Side-chain changes in a nanobody against a DUF2922 protein

The target is a DUF2922 domain-containing protein from Lachnospiraceae.

Target sequence, possibly one domain of the protein: MEITKRSLVLVFGTPAGKEETITISNPGESLEGTQIKAVMDTVLATGAVGEKSAVDSIVGAKYVIQQVDEVNLEQA

Starting nanobody, numbered sequentially like the target: QVQLQESGGGLVQSGGSLRLSCAASRNLDEYISMGWYRQAPGNQRELVASIWNNGRTYYVDSVKGRFTISRDIAENTVYLQMNSLNPEDTAVYYCKGGIIEHGPVEDYWGKGTQVTVSS

Computed backbone of the complex, before any changes:
């Protein structure tokens, strides 16, 4: 059993009531919720989204994990 | 180890074009954002353009319409296409990448590449 992909998904709200996401591959293994919140606060503060409908709120954050579990076809 | 290496700088006449490249040692999908900054003599380092992991871009007003930031995930490279250059664009240009590895965003910088625009 092996984790093959681990992603951190940051979810923001827009003024139009839609959601916008940023997905980071291979995030740090020991991130705490407060550290992730600080990153999301930075995104809000900088207006780093270069569009007129920039994000204006935090919805949440989640990890998306892909795992492969190999089946042994040669059981004794 | 996170390493960023700029290339493509040089001397160009006013009205000319250059394309800067930033080769990243980590997959571009691992960076929350990447950007180009510049520093002219006697000035503070300033943001020029940025591109976020979801493809969104930002430009400062002085370069809008002339500069384009882009990335090629397969080549692991971020580009800055600079058109209609003028002498005020003369600066050392730095690539920056943000990674969330051990805490808040950790910023990594390239060594810079000189762009000189003559009149």

All structures and binding outcomes here are computed predictions, not measurements.

1. G103R replaces a glycine in the binder's CDR3 that only grazes target L31 and Q35. With G103R, predicted affinity falls, and the starting design is kept. The variant has no reliable pose, so its contacts are unknown. The loop may need glycine's flexibility or lack room for arginine.

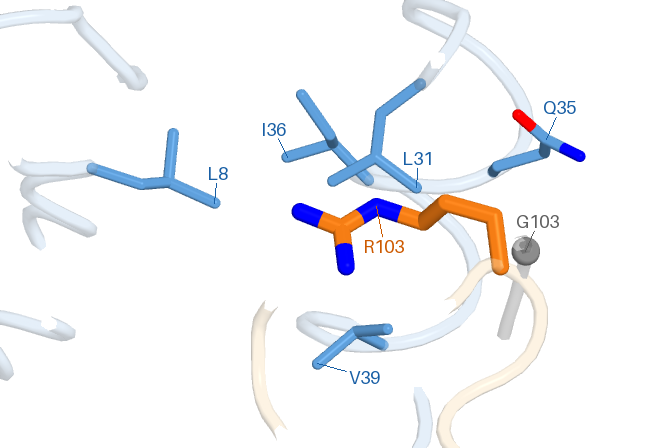
G103R laid onto the starting pose near target L31, Q35 and V39, with the old side chain gray, the new one orange and target residues blue. Each close-up shows one of several predicted models, with close polar atoms joined by dashes; the text follows the consensus of the predictions, so the two can differ.

2. I100S alters a CDR3 residue that packs against target I24, L31 and V39 and forms a backbone hydrogen bond with target G28. This variant's predicted binding is weaker than that of the starting design, and it is set aside. No dependable pose emerges. A small polar serine probably covers this hydrophobic patch poorly.

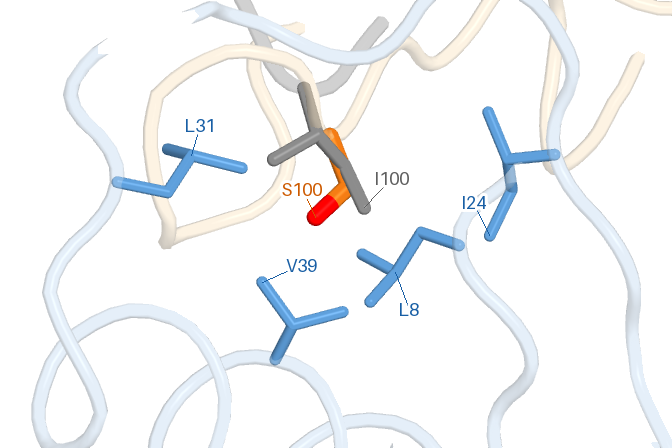
I100S laid onto the starting pose, with target I24, L31 and V39.

3. I32T changes a CDR1 residue resting on the target's strand residues I22 and I24. The variant shows a predicted loss in affinity and is dropped. Its placement on the target is uncertain. Threonine keeps isoleucine's branching but is shorter and carries a hydroxyl, a likely mismatch for these nonpolar neighbors.

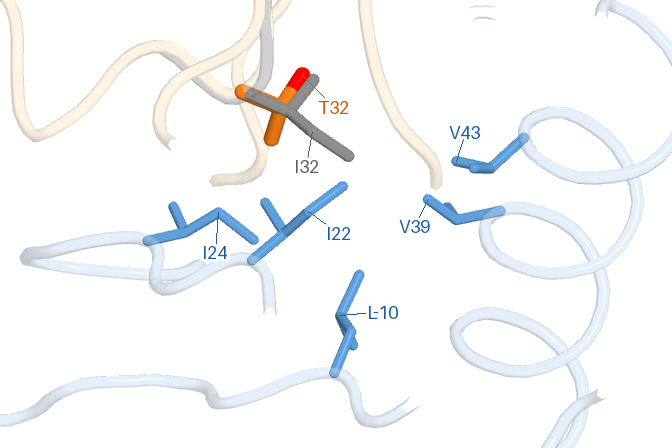
I32T laid onto the starting pose, with target I22 and I24.

4. N53W replaces a CDR2 asparagine that hydrogen-bonds to the backbone of target T23. If we introduce it, we see looser predicted binding, so N53 stays. Again the complex cannot be modelled with confidence. A compact amide suits an exposed strand backbone, and the bulky indole probably cannot take its place.

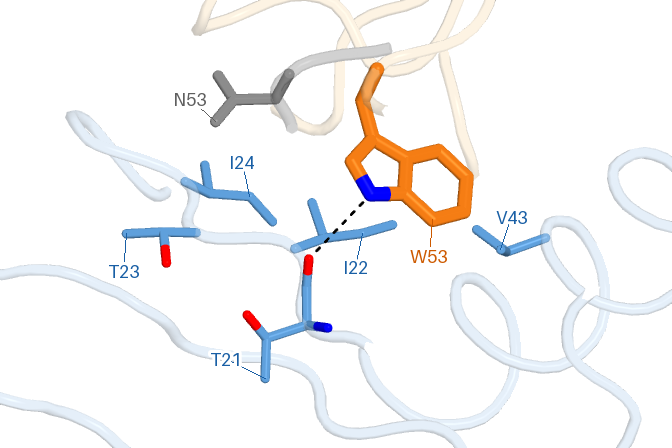
N53W with target I22, T23 and I24.

5. P104A changes a CDR3 proline in light contact with V39 on the target's helix. The variant looks like a large improvement in predicted binding and becomes the best design so far. Alanine touches V39 just as lightly, and the differences lie elsewhere. Binder W52 gains packing on target V55, N53 packs on target I22, and N54 hydrogen-bonds to target E20, while binder E30 loses its hydrogen bond to target N26. Removing proline's backbone constraint may let the whole binder settle better.

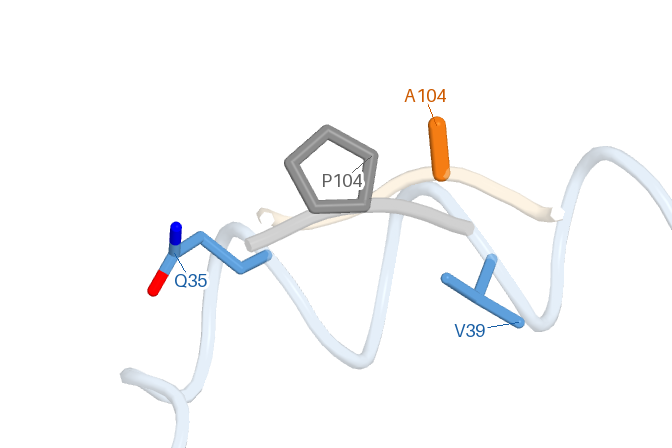
P104A with target Q35 and V39.

6. R56E reverses the charge of a CDR2 residue that packs on target E20 and A54 and forms a salt bridge with E20. With this change, predicted affinity falls sharply, and R56 is retained. No reliable pose is found. The likely cause is repulsion between the new carboxylate and E20.

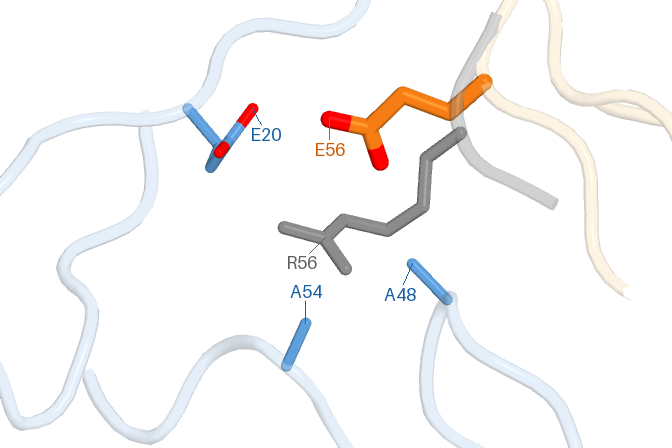
R56E with target E20, A48 and A54.

7. H102Y replaces a CDR3 histidine that brushes target L31 and Q35. Predicted binding is weaker than that of the best design so far, which keeps its histidine. Tyrosine makes the same faint contacts and also brushes target E29, while binder R56 gains a salt bridge with target E51. These contacts do not explain the loss.

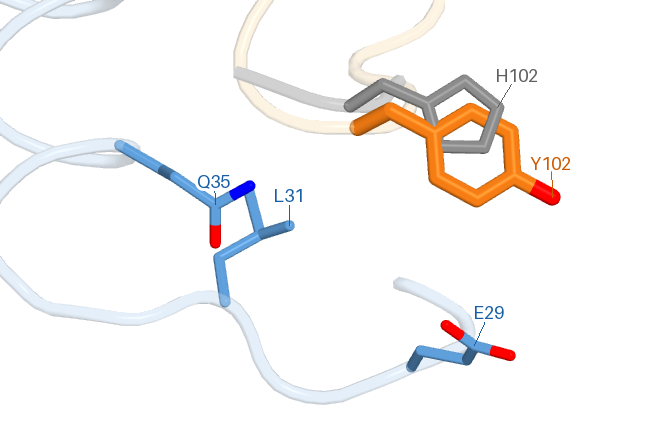
H102Y with target E29, L31 and Q35.

8. D29Y changes a CDR1 residue whose backbone hydrogen-bonds to the backbone of target S25. The variant brings a predicted gain in affinity and is carried forward with P104A. The backbone bond persists, tyrosine adds no evident packing, and binder I100 loses its packing on target I24. The contacts leave the gain unexplained, though removing a negative charge may help against an acidic target.

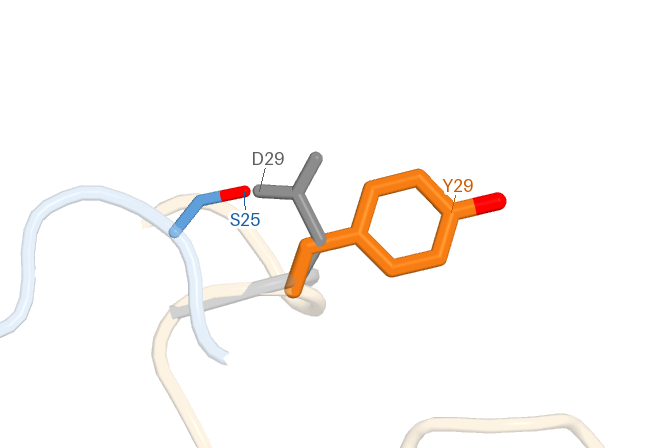
D29Y with target S25.

9. I100V shortens the CDR3 isoleucine, which now packs on target V39. If we introduce it, predicted binding holds steady, and the isoleucine is kept. Valine packs on both I24 and V39 of the target, while binder L47 loses its packing on target V49. Taken with I100S, this suggests that hydrophobic character matters more here than exact length.

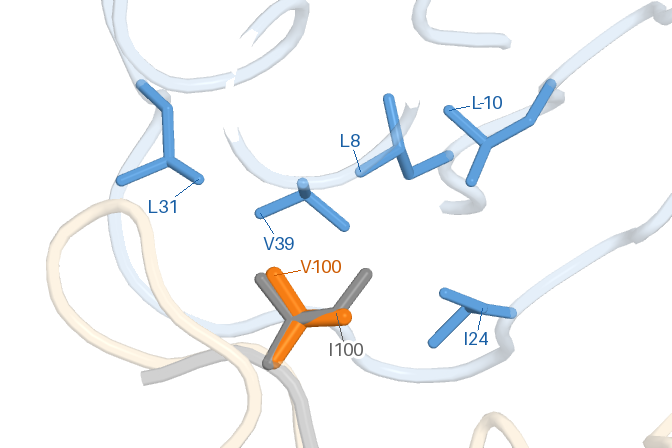
I100V with target I24, L31 and V39.

10. S33G removes a CDR1 side chain that has no consistent contact with the target. The variant looks like an improvement in predicted binding and joins D29Y/P104A in the best design so far. Glycine lies lightly against target A48 and V49. Binder I32 now packs on A48, framework Y37 hydrogen-bonds to the backbone of V49, and framework L47 shifts from V49 to target E51. Losing the side chain probably lets this target loop come closer.

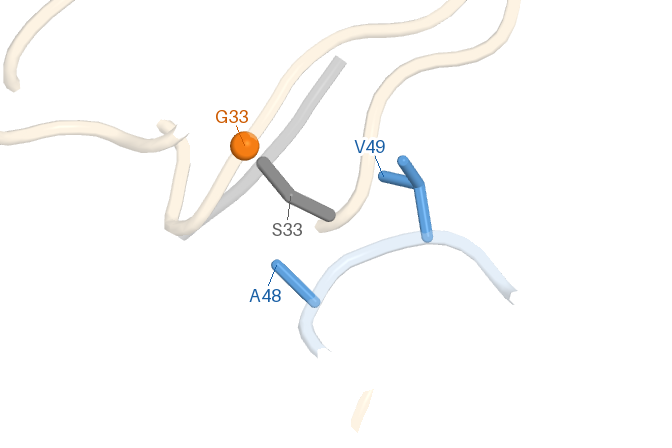
S33G with target A48 and V49.

11. N54R replaces a CDR2 asparagine that hydrogen-bonds to target E20 and to the backbone of target T21. With N54R, predicted affinity drops steeply, and the change is rejected. Arginine only skims target T21, I22 and T23, making neither bond. Binder S50, W52 and N53 find new packing, but R56 loses its salt bridge with E20, and S50 and Y58 lose their packing on target E51 and K52, respectively. The short amide appears to supply a geometry for which a positive charge cannot substitute.

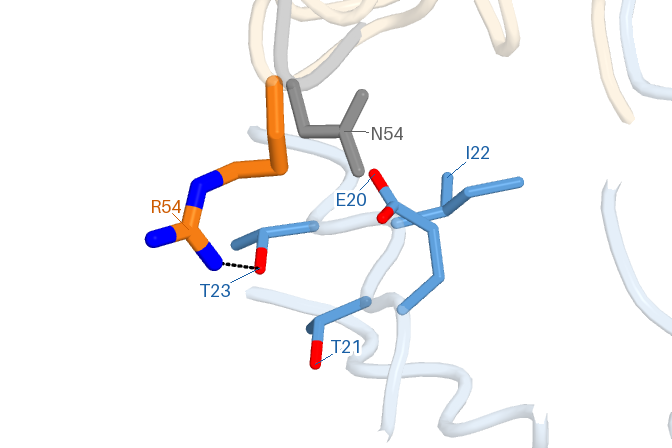
N54R with target E20, T21, I22 and T23.

12. G33L puts a branched side chain on the CDR1 glycine lying against target A48 and V49. Predicted binding is far weaker than that of the best design so far, so glycine stays. Leucine finds no lasting contact. Binder I32 loses its packing on A48, and L47 and S50 lose theirs on target E51, although binder E30 and N53 gain packing on target S25 and I24, respectively. The added bulk probably holds the target loop away.

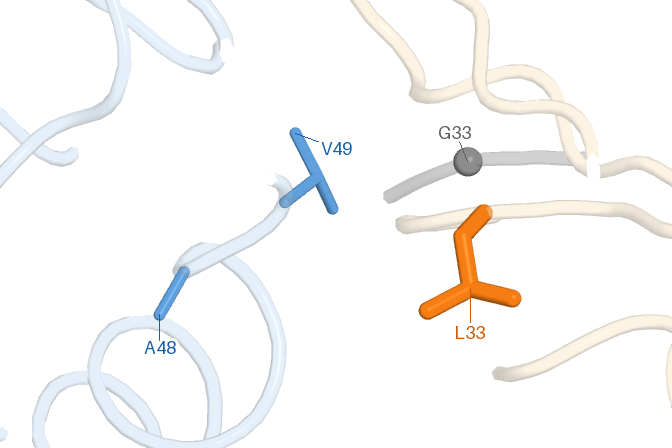
G33L with target A48 and V49.

13. G33Y places an aromatic ring at the same site beside target A48 and V49. The variant shows a large predicted loss in affinity and is discarded. Tyrosine has no stable target contact. Binder W52 gains packing on V49, but the contacts of I32, Y37 and L47 that arrived with S33G all disappear. Since glycine outperforms serine, leucine and tyrosine, the position seems to need empty space.

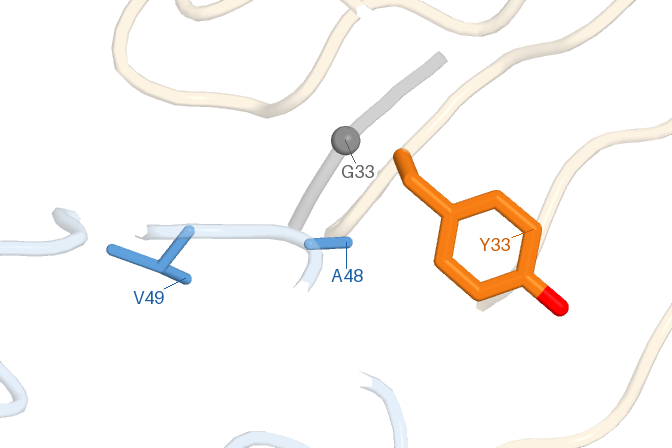
G33Y with target A48 and V49.

14. Y58F removes the hydroxyl from a CDR2 tyrosine that packs on target E51 and K52. If we introduce it, predicted binding stays about level, and tyrosine is retained. Phenylalanine packs on the same residues, and binder S50 gains a hydrogen bond to E51. The ring, lying against these long side chains, seems to be the useful part.

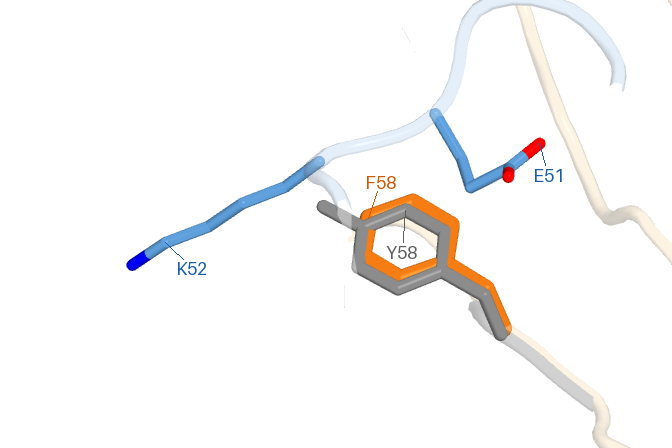
Y58F with target E51 and K52.

15. R56L puts an uncharged side chain in place of the CDR2 arginine that pairs with target E20 and packs on E20 and A54. The variant looks about even in predicted binding and is not adopted. Leucine packs on E20 without a salt bridge. Binder S50 trades packing on target E51 for a hydrogen bond, and W52 trades target E20 for G47. The salt bridge thus appears dispensable, which supports repulsion as the reason for the R56E result.

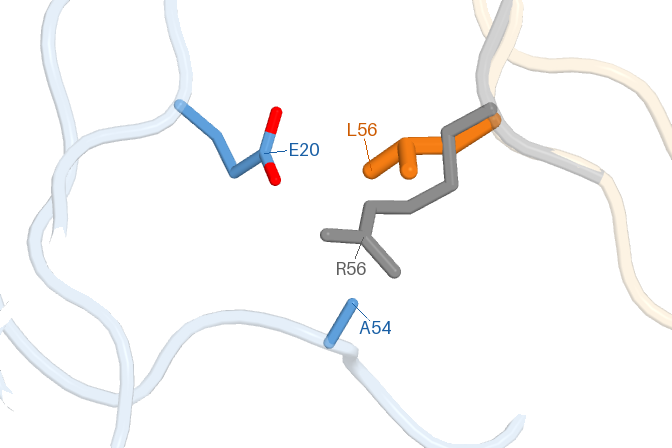
R56L with target E20 and A54.

16. Y31D replaces a CDR1 tyrosine that has only marginal contact with target I24. With Y31D, predicted affinity falls greatly, and Y31 stays. Aspartate touches I24 just as faintly. Binder W52 loses its packing on target A48 and its hydrogen bond to target E51, engaging G47 instead. Binder S50 loses its packing on E51, and E30 regains its bond to target N26. The tyrosine may support the binding loops from within, or the added negative charge may be unfavorable.

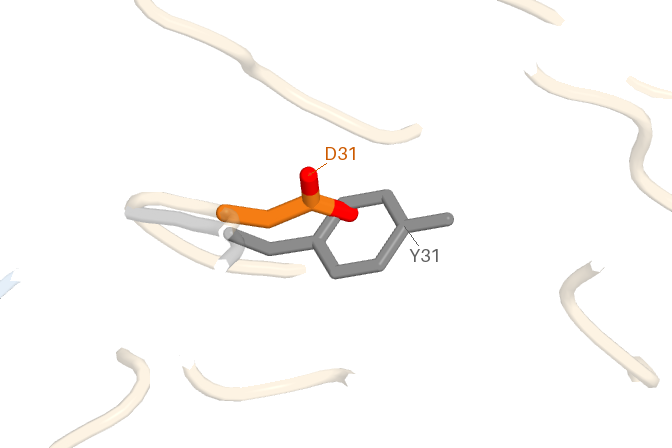
Y31D, with no target residue close enough to be drawn.

17. A104Y enlarges the CDR3 alanine that grazes target V39. Predicted binding is on par with that of the best design so far, and alanine is kept. Tyrosine also only grazes V39. Since small and large side chains serve alike, the gain from P104A probably comes from removing proline.

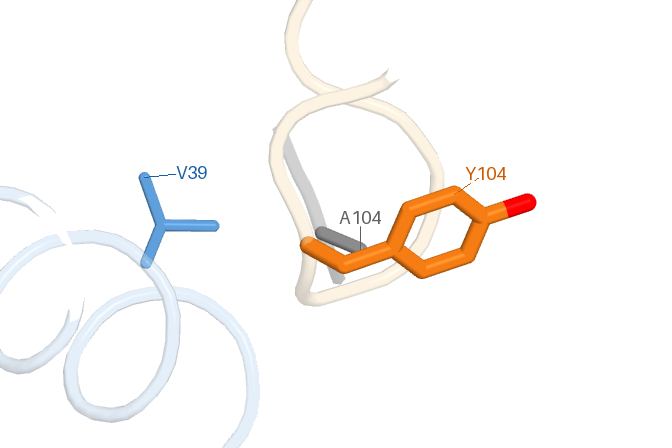
A104Y with target V39.

18. H102Y is now made in the D29Y/S33G/P104A background, where the CDR3 histidine still brushes target L31 and Q35. The variant shows essentially no change in predicted affinity and is not taken up. Tyrosine keeps the same faint contacts. Its earlier penalty does not recur, so the effect may depend on the rest of the binder.

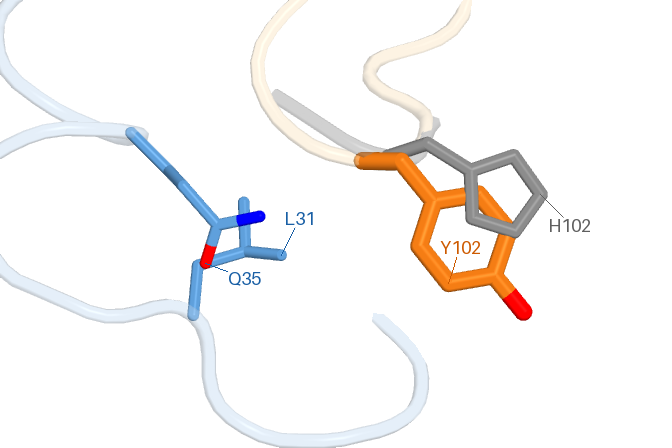
H102Y with target L31 and Q35.

The best design overall is D29Y/S33G/P104A, which has a confidently modelled interface and far stronger predicted binding than the starting design.

Final sequence: QVQLQESGGGLVQSGGSLRLSCAASRNLYEYIGMGWYRQAPGNQRELVASIWNNGRTYYVDSVKGRFTISRDIAENTVYLQMNSLNPEDTAVYYCKGGIIEHGAVEDYWGKGTQVTVSS

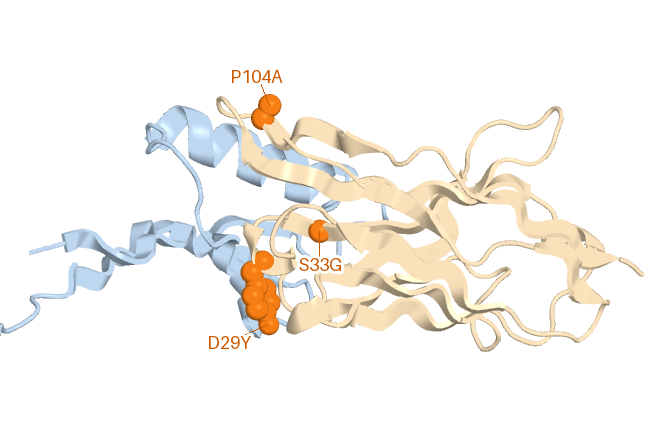
The final complex, with the target pale blue, the binder pale orange and the side chains that differ from the start as orange spheres.

The predictions favor a binder that covers the nonpolar surface between the target's strand and helix. Binder I32 packs on target I22, I24 and A48, and binder I100 on target I24 and V39. Both positions favor hydrophobic side chains, with valine sufficient at 100. Binder W52, which is never varied, packs broadly across target residues including I22, V43, A48 and V55.

Along the target's strand, the predictions favor short amides at binder 53 and 54, which bond to the backbone of T23 and T21, while the backbone of binder 29 pairs with S25. Against the target's loop, they favor glycine at binder 33, apparently letting framework Y37 and L47 reach V49 and E51. Either tyrosine or phenylalanine serves at binder 58, and either arginine or leucine at 56. They also favor tyrosine over aspartate at binder 29 and 31, and glycine over arginine at 103.

The features to avoid, by these predictions, are small polar residues at binder 32 and 100, bulk at 33, 53 and 54, an acidic residue at 56 facing target E20, and proline at 104.